Side-chain swaps in a minibinder against a DUF4232 domain-containing protein

The target was a DUF4232 domain-containing protein from Streptomycetaceae.

Target sequence: MKASETSGTTGGNSGTSDSNTNNTGAKTAIAGCAEDALAVSATKEPPDSKEARHLLITVQNVGNVKCNLYRYPHIRLGADAQTTVPVIEDSDPDPGKPVTIAPGEEAYAALLVSGGARDEYEAKSITLRLQGPKVGSDDSGPIDVTMPVKTLYADDGQLVTYWTTASGFALDFIMSK

Starting binder sequence: NEAEIEQILTNLIMTFRQMIKIIKKFRKSGGGSSKEIKEFFKKMRNKIMTQIFLLKKLRKLLQ

Predicted complex (target, then binder):
Amino acid sequence: MKASETSGTTGGNSGTSDSNTNNTGAKTAIAGCAEDALAVSATKEPPDSKEARHLLITVQNVGNVKCNLYRYPHIRLGADAQTTVPVIEDSDPDPGKPVTIAPGEEAYAALLVSGGARDEYEAKSITLRLQGPKVGSDDSGPIDVTMPVKTLYADDGQLVTYWTTASGFALDFIMSK
Amino acid sequence: NEAEIEQILTNLIMTFRQMIKIIKKFRKSGGGSSKEIKEFFKKMRNKIMTQIFLLKKLRKLLQ
């Protein structure tokens, strides 16, 4: 039997605004990953490619607790980028659910730097921000991801996948392009 | 597997260069405000943990 003495339907002044009012389990809530709880790398795929056009973004939880990665990373290629890299909508492995990583576990997003359009620009930075739990909530502070090469040649065909624990799944969305 | 090792070594070197850049920016700013100190340690922690992650991957490839 549940130990809760209060009815989930009673609660004029409950401390929560979401649908979990019948649960006092704040200790079971999993927070979004903080930027300082992640190790982050970008690597070429394949590793010996001359072009750094297909990149795998890897994050590892280097903190002490499980944490959530929501939707996809907000990435900007270059310091002067006016917009974030658009997402491949079909790349969501489990729509509506975050990717939860325990300490030591990894997650991935695949990043296509260019689609072969004519208006390439030089990008000398990869800036990554983590999304919050709700669509439209504030992003994290920036993570300056170490560049795998000195310069990326980006264009308007740039795309990024949703977070996933299966790197091959993510890569499949960009390696054909 | 040489290409994977070469890429990890490159990432290690470039991450050290970024760490030096973070230090230089902090020194130029005077490094006095609580906000500046917090941001410095946050960025530095991210790079240190990334170095450890890359070194562990390298060790695994060399087994």

All structures described here, and all gains, losses and neutral effects, were computed rather than measured.

The first mutant carried Arg59Ala, which removed a long, charged side chain with no stable target contact from the binder's second helix. Computed against the starting design, the swap was positive for binding. Ala59 made no stable contact either, and binder Asn11 lost its hydrogen bond to the backbone of target Ala42, so the contacts did not explain the gain. This mutant became the template, the design on which further swaps were made.

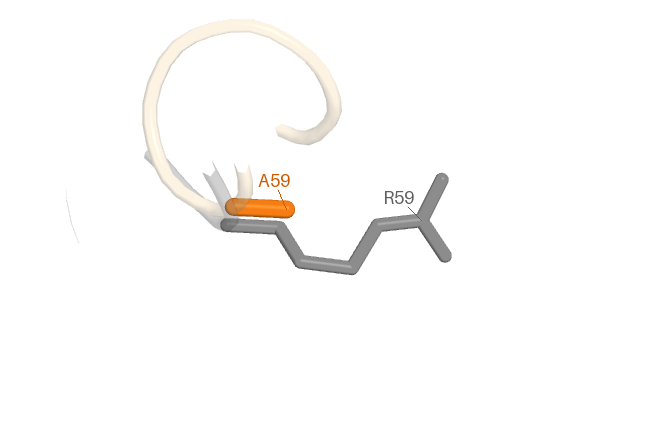
Arg59Ala, with the old side chain in gray and the new in orange; target residues, otherwise blue, are too distant to be drawn. Here and below, any dashes link polar atoms that lie close in one sampled model; the discussion ignores those that don't recur across predictions.

Lys47Glu+Thr50Ala changed second-helix residues that hydrogen-bonded to the target backbone at Asp144 and Val40, respectively. Swapped into the template, the pair greatly impaired predicted binding. Glu47 bonded to target Thr146, binder Thr15 and Gln18 lost their bonds to that residue, and Ala50 only grazed target Ala39 and Val40. Losing the backbone bonds and placing an acid near Asp144 were both plausible causes.

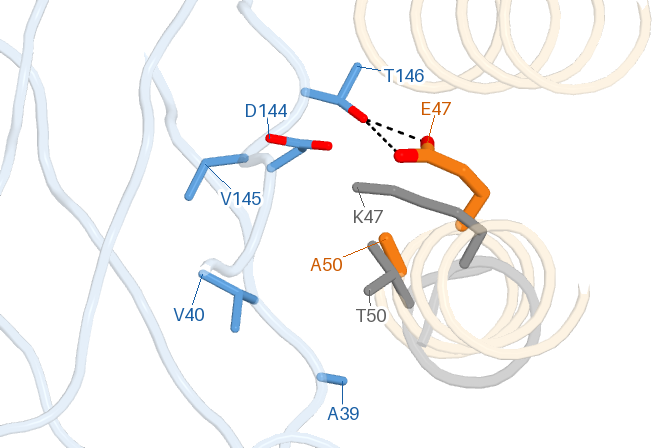
Lys47Glu+Thr50Ala beside target Ala39, Val40, Asp144 and Thr146.

Lys57Arg altered a second-helix residue with no persistent partner on the target. In this mutant, the modelled interaction was essentially preserved. Arg57 only brushed target Thr58, apparently too lightly to matter, and the template kept its lysine.

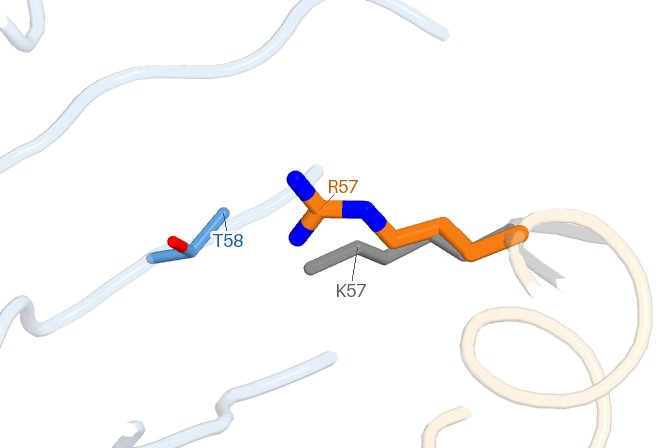
Lys57Arg beside target Thr58.

Ala3Val+Lys42Gly involved both helices. Ala3, in the first, rested on target Pro47 and Asp48, while Lys42 lay against target Glu35 and Asp36 and formed a salt bridge with the former. The computed effect relative to the template was strongly negative for binding. Val3 kept the alanine's partners, but Gly42 held none, and binder Glu4 left target Pro47. Glycine both removed the salt bridge and tends to destabilize helices, making it the likelier cause, although it was not tested alone.

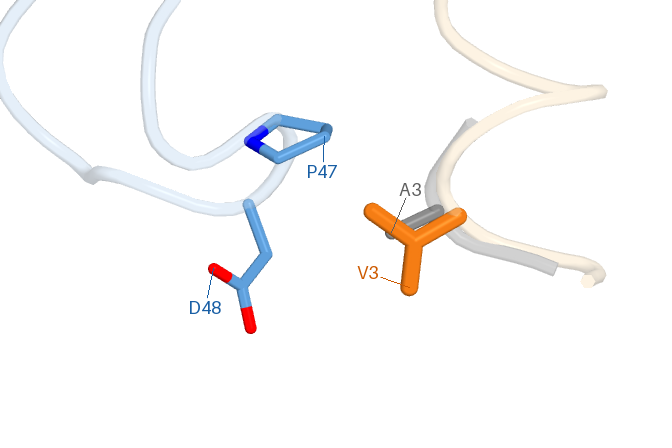
Ala3Val beside target Pro47 and Asp48.

Phe53Tyr+Leu54Phe changed neighbors in the second helix. Phe53 covered the target strand residues Ala39, Thr58, Gln60 and Glu106, whereas Leu54 scarcely reached target Ser41. Introduced into the template, the swaps impaired predicted binding. Phe54 settled on target Ser41 and Thr43, but Tyr53 lost Ala39 and Thr58. The added bulk may have disturbed the seating of the helix.

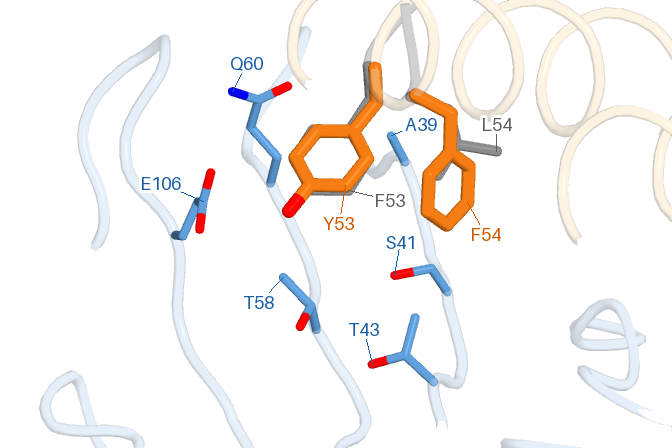
Phe53Tyr+Leu54Phe with target Ala39, Ser41, Thr43, Thr58, Gln60 and Glu106.

Glu4Ala+Phe53Tyr+Leu54Ile changed the same two positions along with Glu4, which lay against target Pro47. In this mutant, the predicted interaction was greatly weakened. The binder could not be placed reliably on the target, so no new contacts could be read and no single swap blamed.

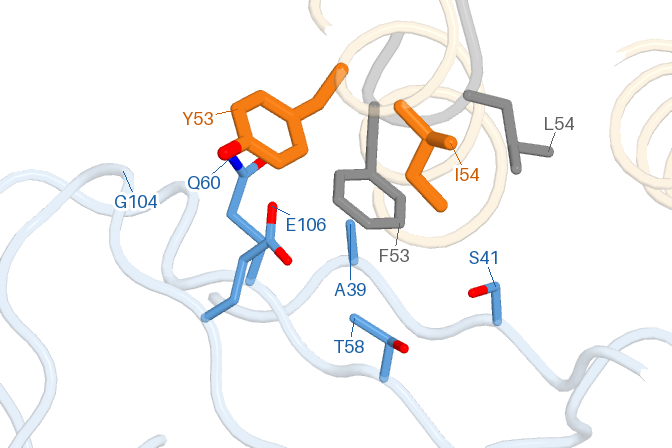
Phe53Tyr+Leu54Ile laid onto the earlier design's pose, near target Ala39, Ser41, Thr58, Gln60 and Glu106.

Ala3Val+Met14Phe enlarged two first-helix residues, with Ala3 sitting on target Pro47 and Asp48 and Met14 skimming target Thr146, Met147 and Val149. Computed against the template, the pair was strongly negative for binding. No trustworthy arrangement of the complex emerged. Crowding of either target loop was conceivable, but there were no contacts to support that reading.

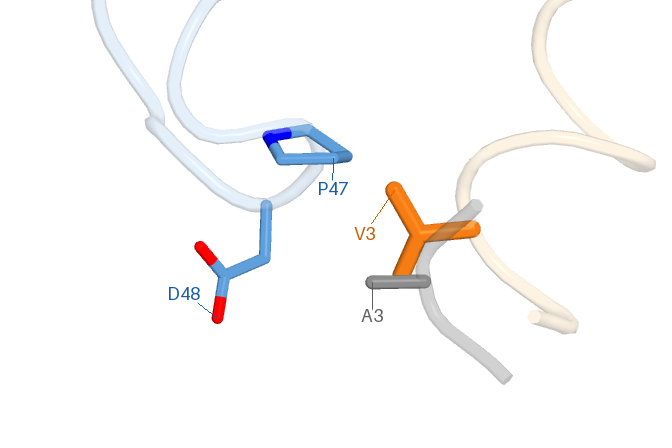
Ala3Val laid onto the earlier design's pose, near target Pro47 and Asp48.

Glu4Asn+Leu54Thr put small polar side chains where the binder leaned on target Pro47 and lightly touched target Ser41. In the template, these swaps severely impaired predicted binding. The binder's position was again uncertain, leaving no contacts to explain the result. Both new residues suit helices less well than those they replaced, which may have contributed.

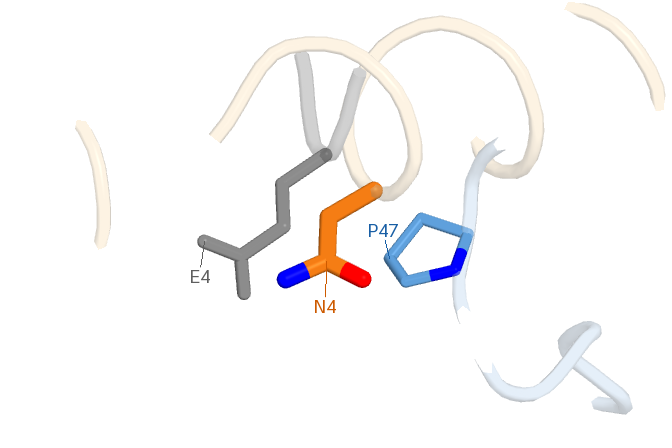
Glu4Asn laid onto the earlier design's pose, near target Pro47.

Glu4Arg+Thr50Ile+Phe53Tyr replaced the residues that met target Pro47, the Val40 backbone and the patch around Thr58, respectively. The modelled interaction in this mutant was much weaker than in the template. Arg4 gained a salt bridge with target Glu45 and Tyr53 a hydrogen bond to target Glu106, but Tyr53 lost Thr58, and Ile50 rested on target Ala39 without the backbone bond. The new polar contacts probably could not repay these losses.

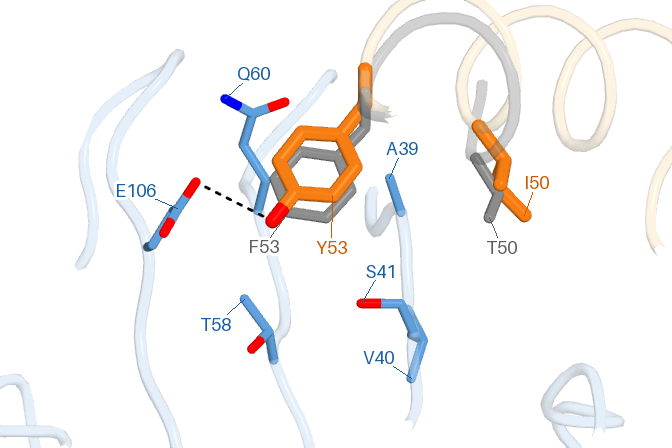
Thr50Ile+Phe53Tyr with target Ala39, Val40, Ser41, Thr58, Gln60 and Glu106.

Phe53Leu, on its own, removed the ring that spanned target Ala39, Thr58, Gln60 and Glu106. Its computed effect against the template was strongly negative for binding. Leu53 reached only Ala39 and Gln60, and contacts gained elsewhere did not compensate. In this setting, the smaller side chain seemed to cover too little of the strand surface.

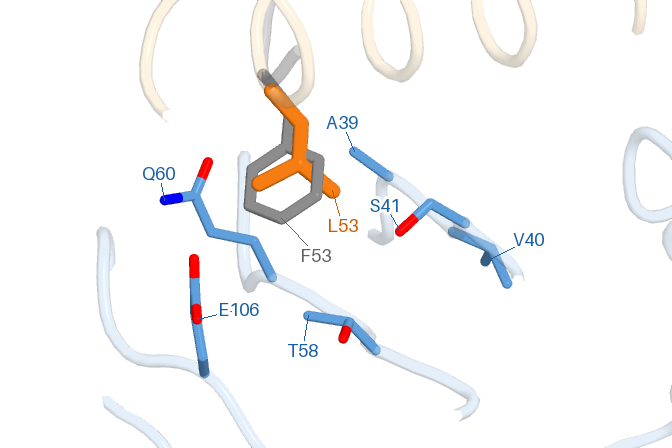
Phe53Leu with target Ala39, Val40, Ser41, Thr58, Gln60 and Glu106.

Ala3His+Gln7Tyr+Thr15Ser ran along the first helix. Ala3 touched target Pro47 and Asp48, Gln7 lay on target Thr43 and Lys44 and bonded to the latter's backbone, and Thr15 bonded to target Thr146. Swapped into the template, the set greatly impaired predicted binding. No dependable model of the complex resulted, so the loss of the glutamine's amide remained only a candidate explanation.

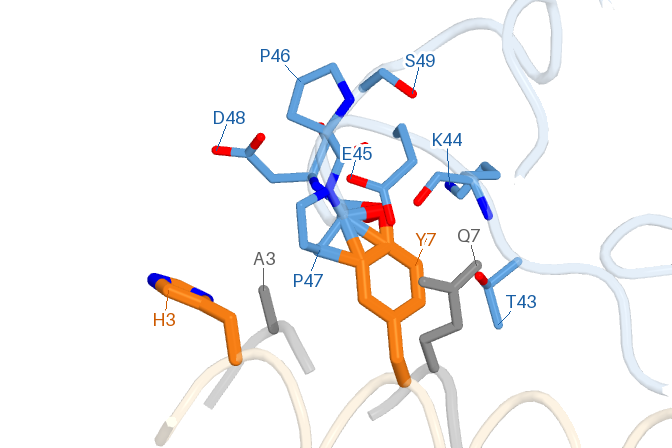
Ala3His+Gln7Tyr laid onto the earlier design's pose, along target Thr43 to Ser49.

Asn46Gln+Met49Leu+Phe53Leu altered successive turns of the second helix. Asn46 bonded to the backbone of target Leu38, Met49 touched target Val62, and Phe53 covered the patch around target Thr58. In this mutant, the predicted interaction was strengthened, and it became the template. Gln46 bonded to the backbone of target Pro142 and lay against Ile143, Leu49 met target Ala39 and Val62, and Leu53 met target Ala39, Val40 and Gln60. Binder Asn11 regained its bond to target Ala42, while binder Thr15 and Gln18 lost theirs to target Thr146. Since Phe53Leu alone had been harmful, one or both accompanying swaps probably allowed a fit in which leucine sufficed.

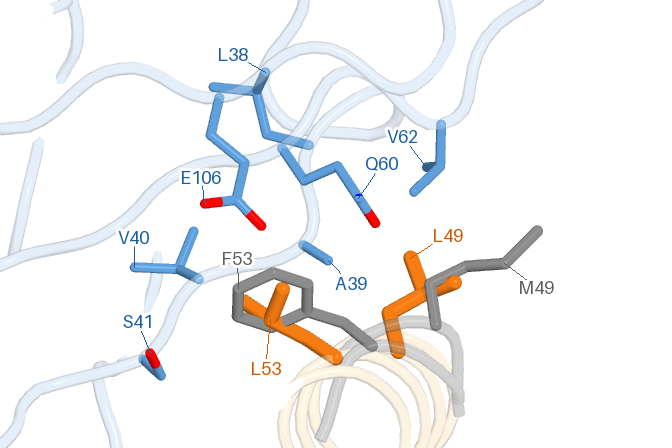
Met49Leu+Phe53Leu with target Leu38 to Ser41, Gln60, Val62 and Glu106.

Gln18Thr+Lys47His faced the target loop bearing Asp144 and Thr146. Gln18 grazed both residues, while Lys47 formed a salt bridge with Asp144 and hydrogen-bonded to its backbone and to Thr146. Computed against the new template, the pair was positive for binding, and both swaps were carried forward. Thr18 remained peripheral, whereas His47 kept the hydrogen bonds, bonded to the Asp144 side chain and lay against both residues. A compact polar ring may have fitted this loop better than lysine, although its effect was not isolated.

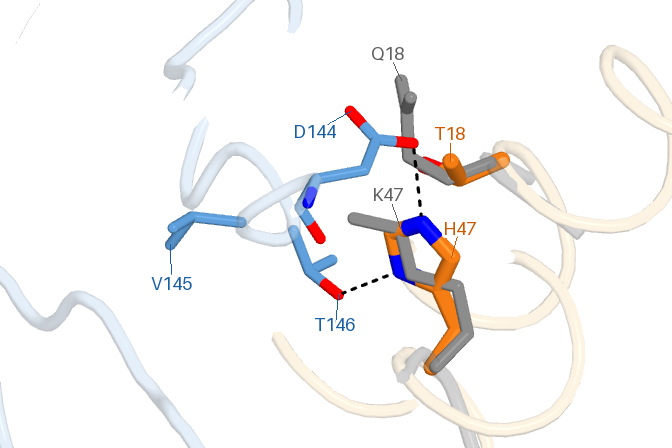
Gln18Thr+Lys47His with target Asp144, Val145 and Thr146, the old binder laid onto the new pose.

Asn11Gln+Leu49Met lengthened a residue that bonded to the target's Ala42 backbone and touched Pro148, and restored methionine over target Ala39 and Val62. Placed in the template, the swaps sharply impaired predicted binding. Both residues kept their partners, and Gln11 added a bond to the backbone of target Met147. However, binder His47 lost its bond to the target's Asp144 side chain, and binder Thr50 no longer rested on target Ser41, suggesting that the longer side chains disturbed the fit nearby.

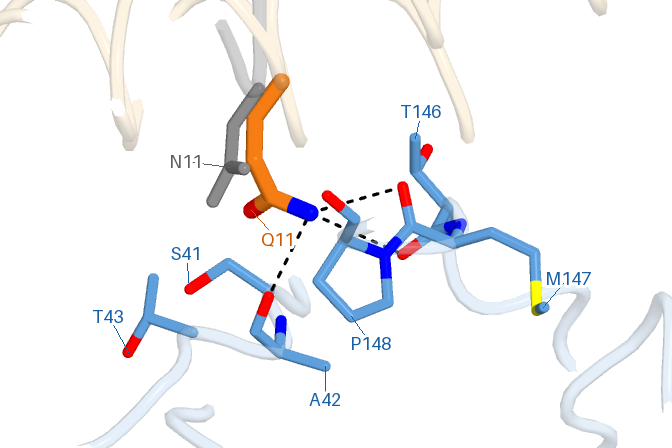
Asn11Gln with target Ser41 to Thr43 and Thr146 to Pro148.

Asn11His changed only the asparagine between target Ala42 and Pro148. In this mutant, the modelled interaction was weakened. His11 kept those contacts and added target Thr146, but binder Met14 lost target Met147. As with glutamine, a larger residue appeared to gain contacts here at the expense of others.

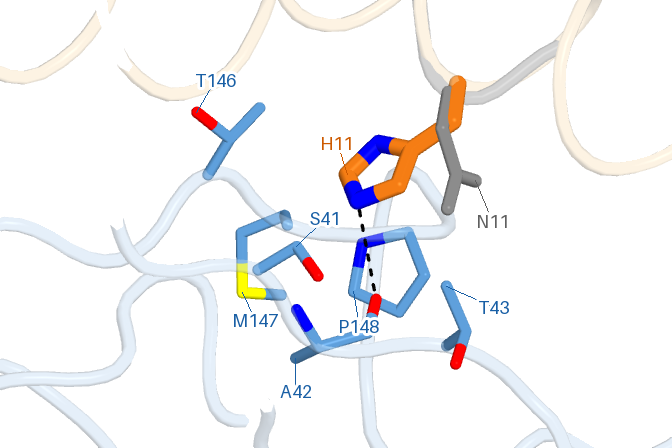
Asn11His with target Ser41 to Thr43 and Thr146 to Pro148.

Arg17Tyr+Gly32Ala+Lys56His replaced an arginine lying against the similarly charged target Lys150, a loop glycine without stable target contact, and a lysine bonded to target Gln60. Computed against the template, the set was about flat for binding and was not retained. Tyr17 stayed on Lys150, Ala32 found no partner, and His56 only brushed Gln60. Relief of charge repulsion may have offset the lost bond, or neither may have mattered much.

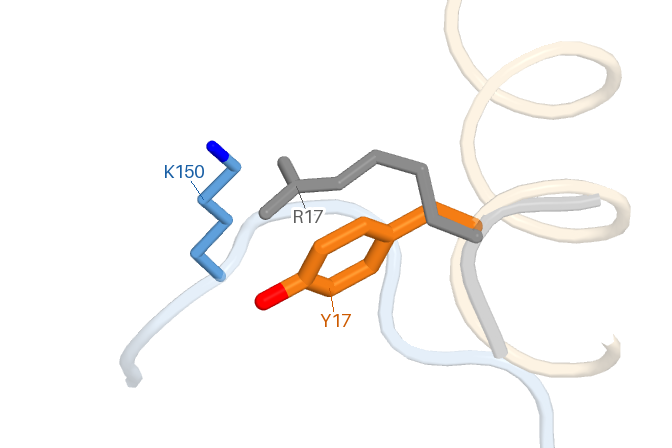
Arg17Tyr beside target Lys150.

The best design overall carried Gln18Thr+Asn46Gln+Lys47His+Met49Leu+Phe53Leu+Arg59Ala. Its predicted binding was far better than that of the starting design, and its interface was modelled with confidence.

Final binder sequence: NEAEIEQILTNLIMTFRTMIKIIKKFRKSGGGSSKEIKEFFKKMRQHILTQILLLKKLAKLLQ

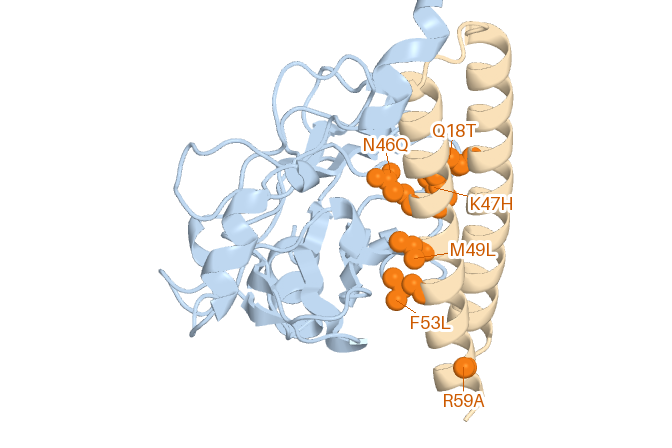
The final complex, with the target in pale blue, the binder in pale orange and side chains that differ from the start as orange spheres.

Taken together, the predictions favored a binder whose polar side chains hydrogen-bonded to the target's backbone. On the first helix, Gln7 reached target Lys44 and the short amide of Asn11 reached Ala42. On the second, Arg45 reached target Asp36, Gln46 and His47 held the loop from Pro142 to Thr146, and the small polar Thr50 reached Val40. Around these bonds, the preferred design placed a positive Lys42 by target Glu35, Ala3 and Glu4 against target Asp48 and Pro47, and a flexible, nonpolar Met14 on target Met147 and Val149. Binder positions 49 and 53 supplied nonpolar cover around target Ala39, with leucine at 53 favored only in the company of Gln46 and Leu49.

The predictions disfavored larger residues at binder position 11. They also disfavored every mutant that removed the Thr50 hydroxyl, put tyrosine at 53 or glycine at 42, enlarged Ala3, or replaced Glu4, Gln7 or Leu54, although these swaps occurred only in combinations. Added contacts alone were a poor guide, since several mutants gained them while losing existing ones and were predicted to bind less well.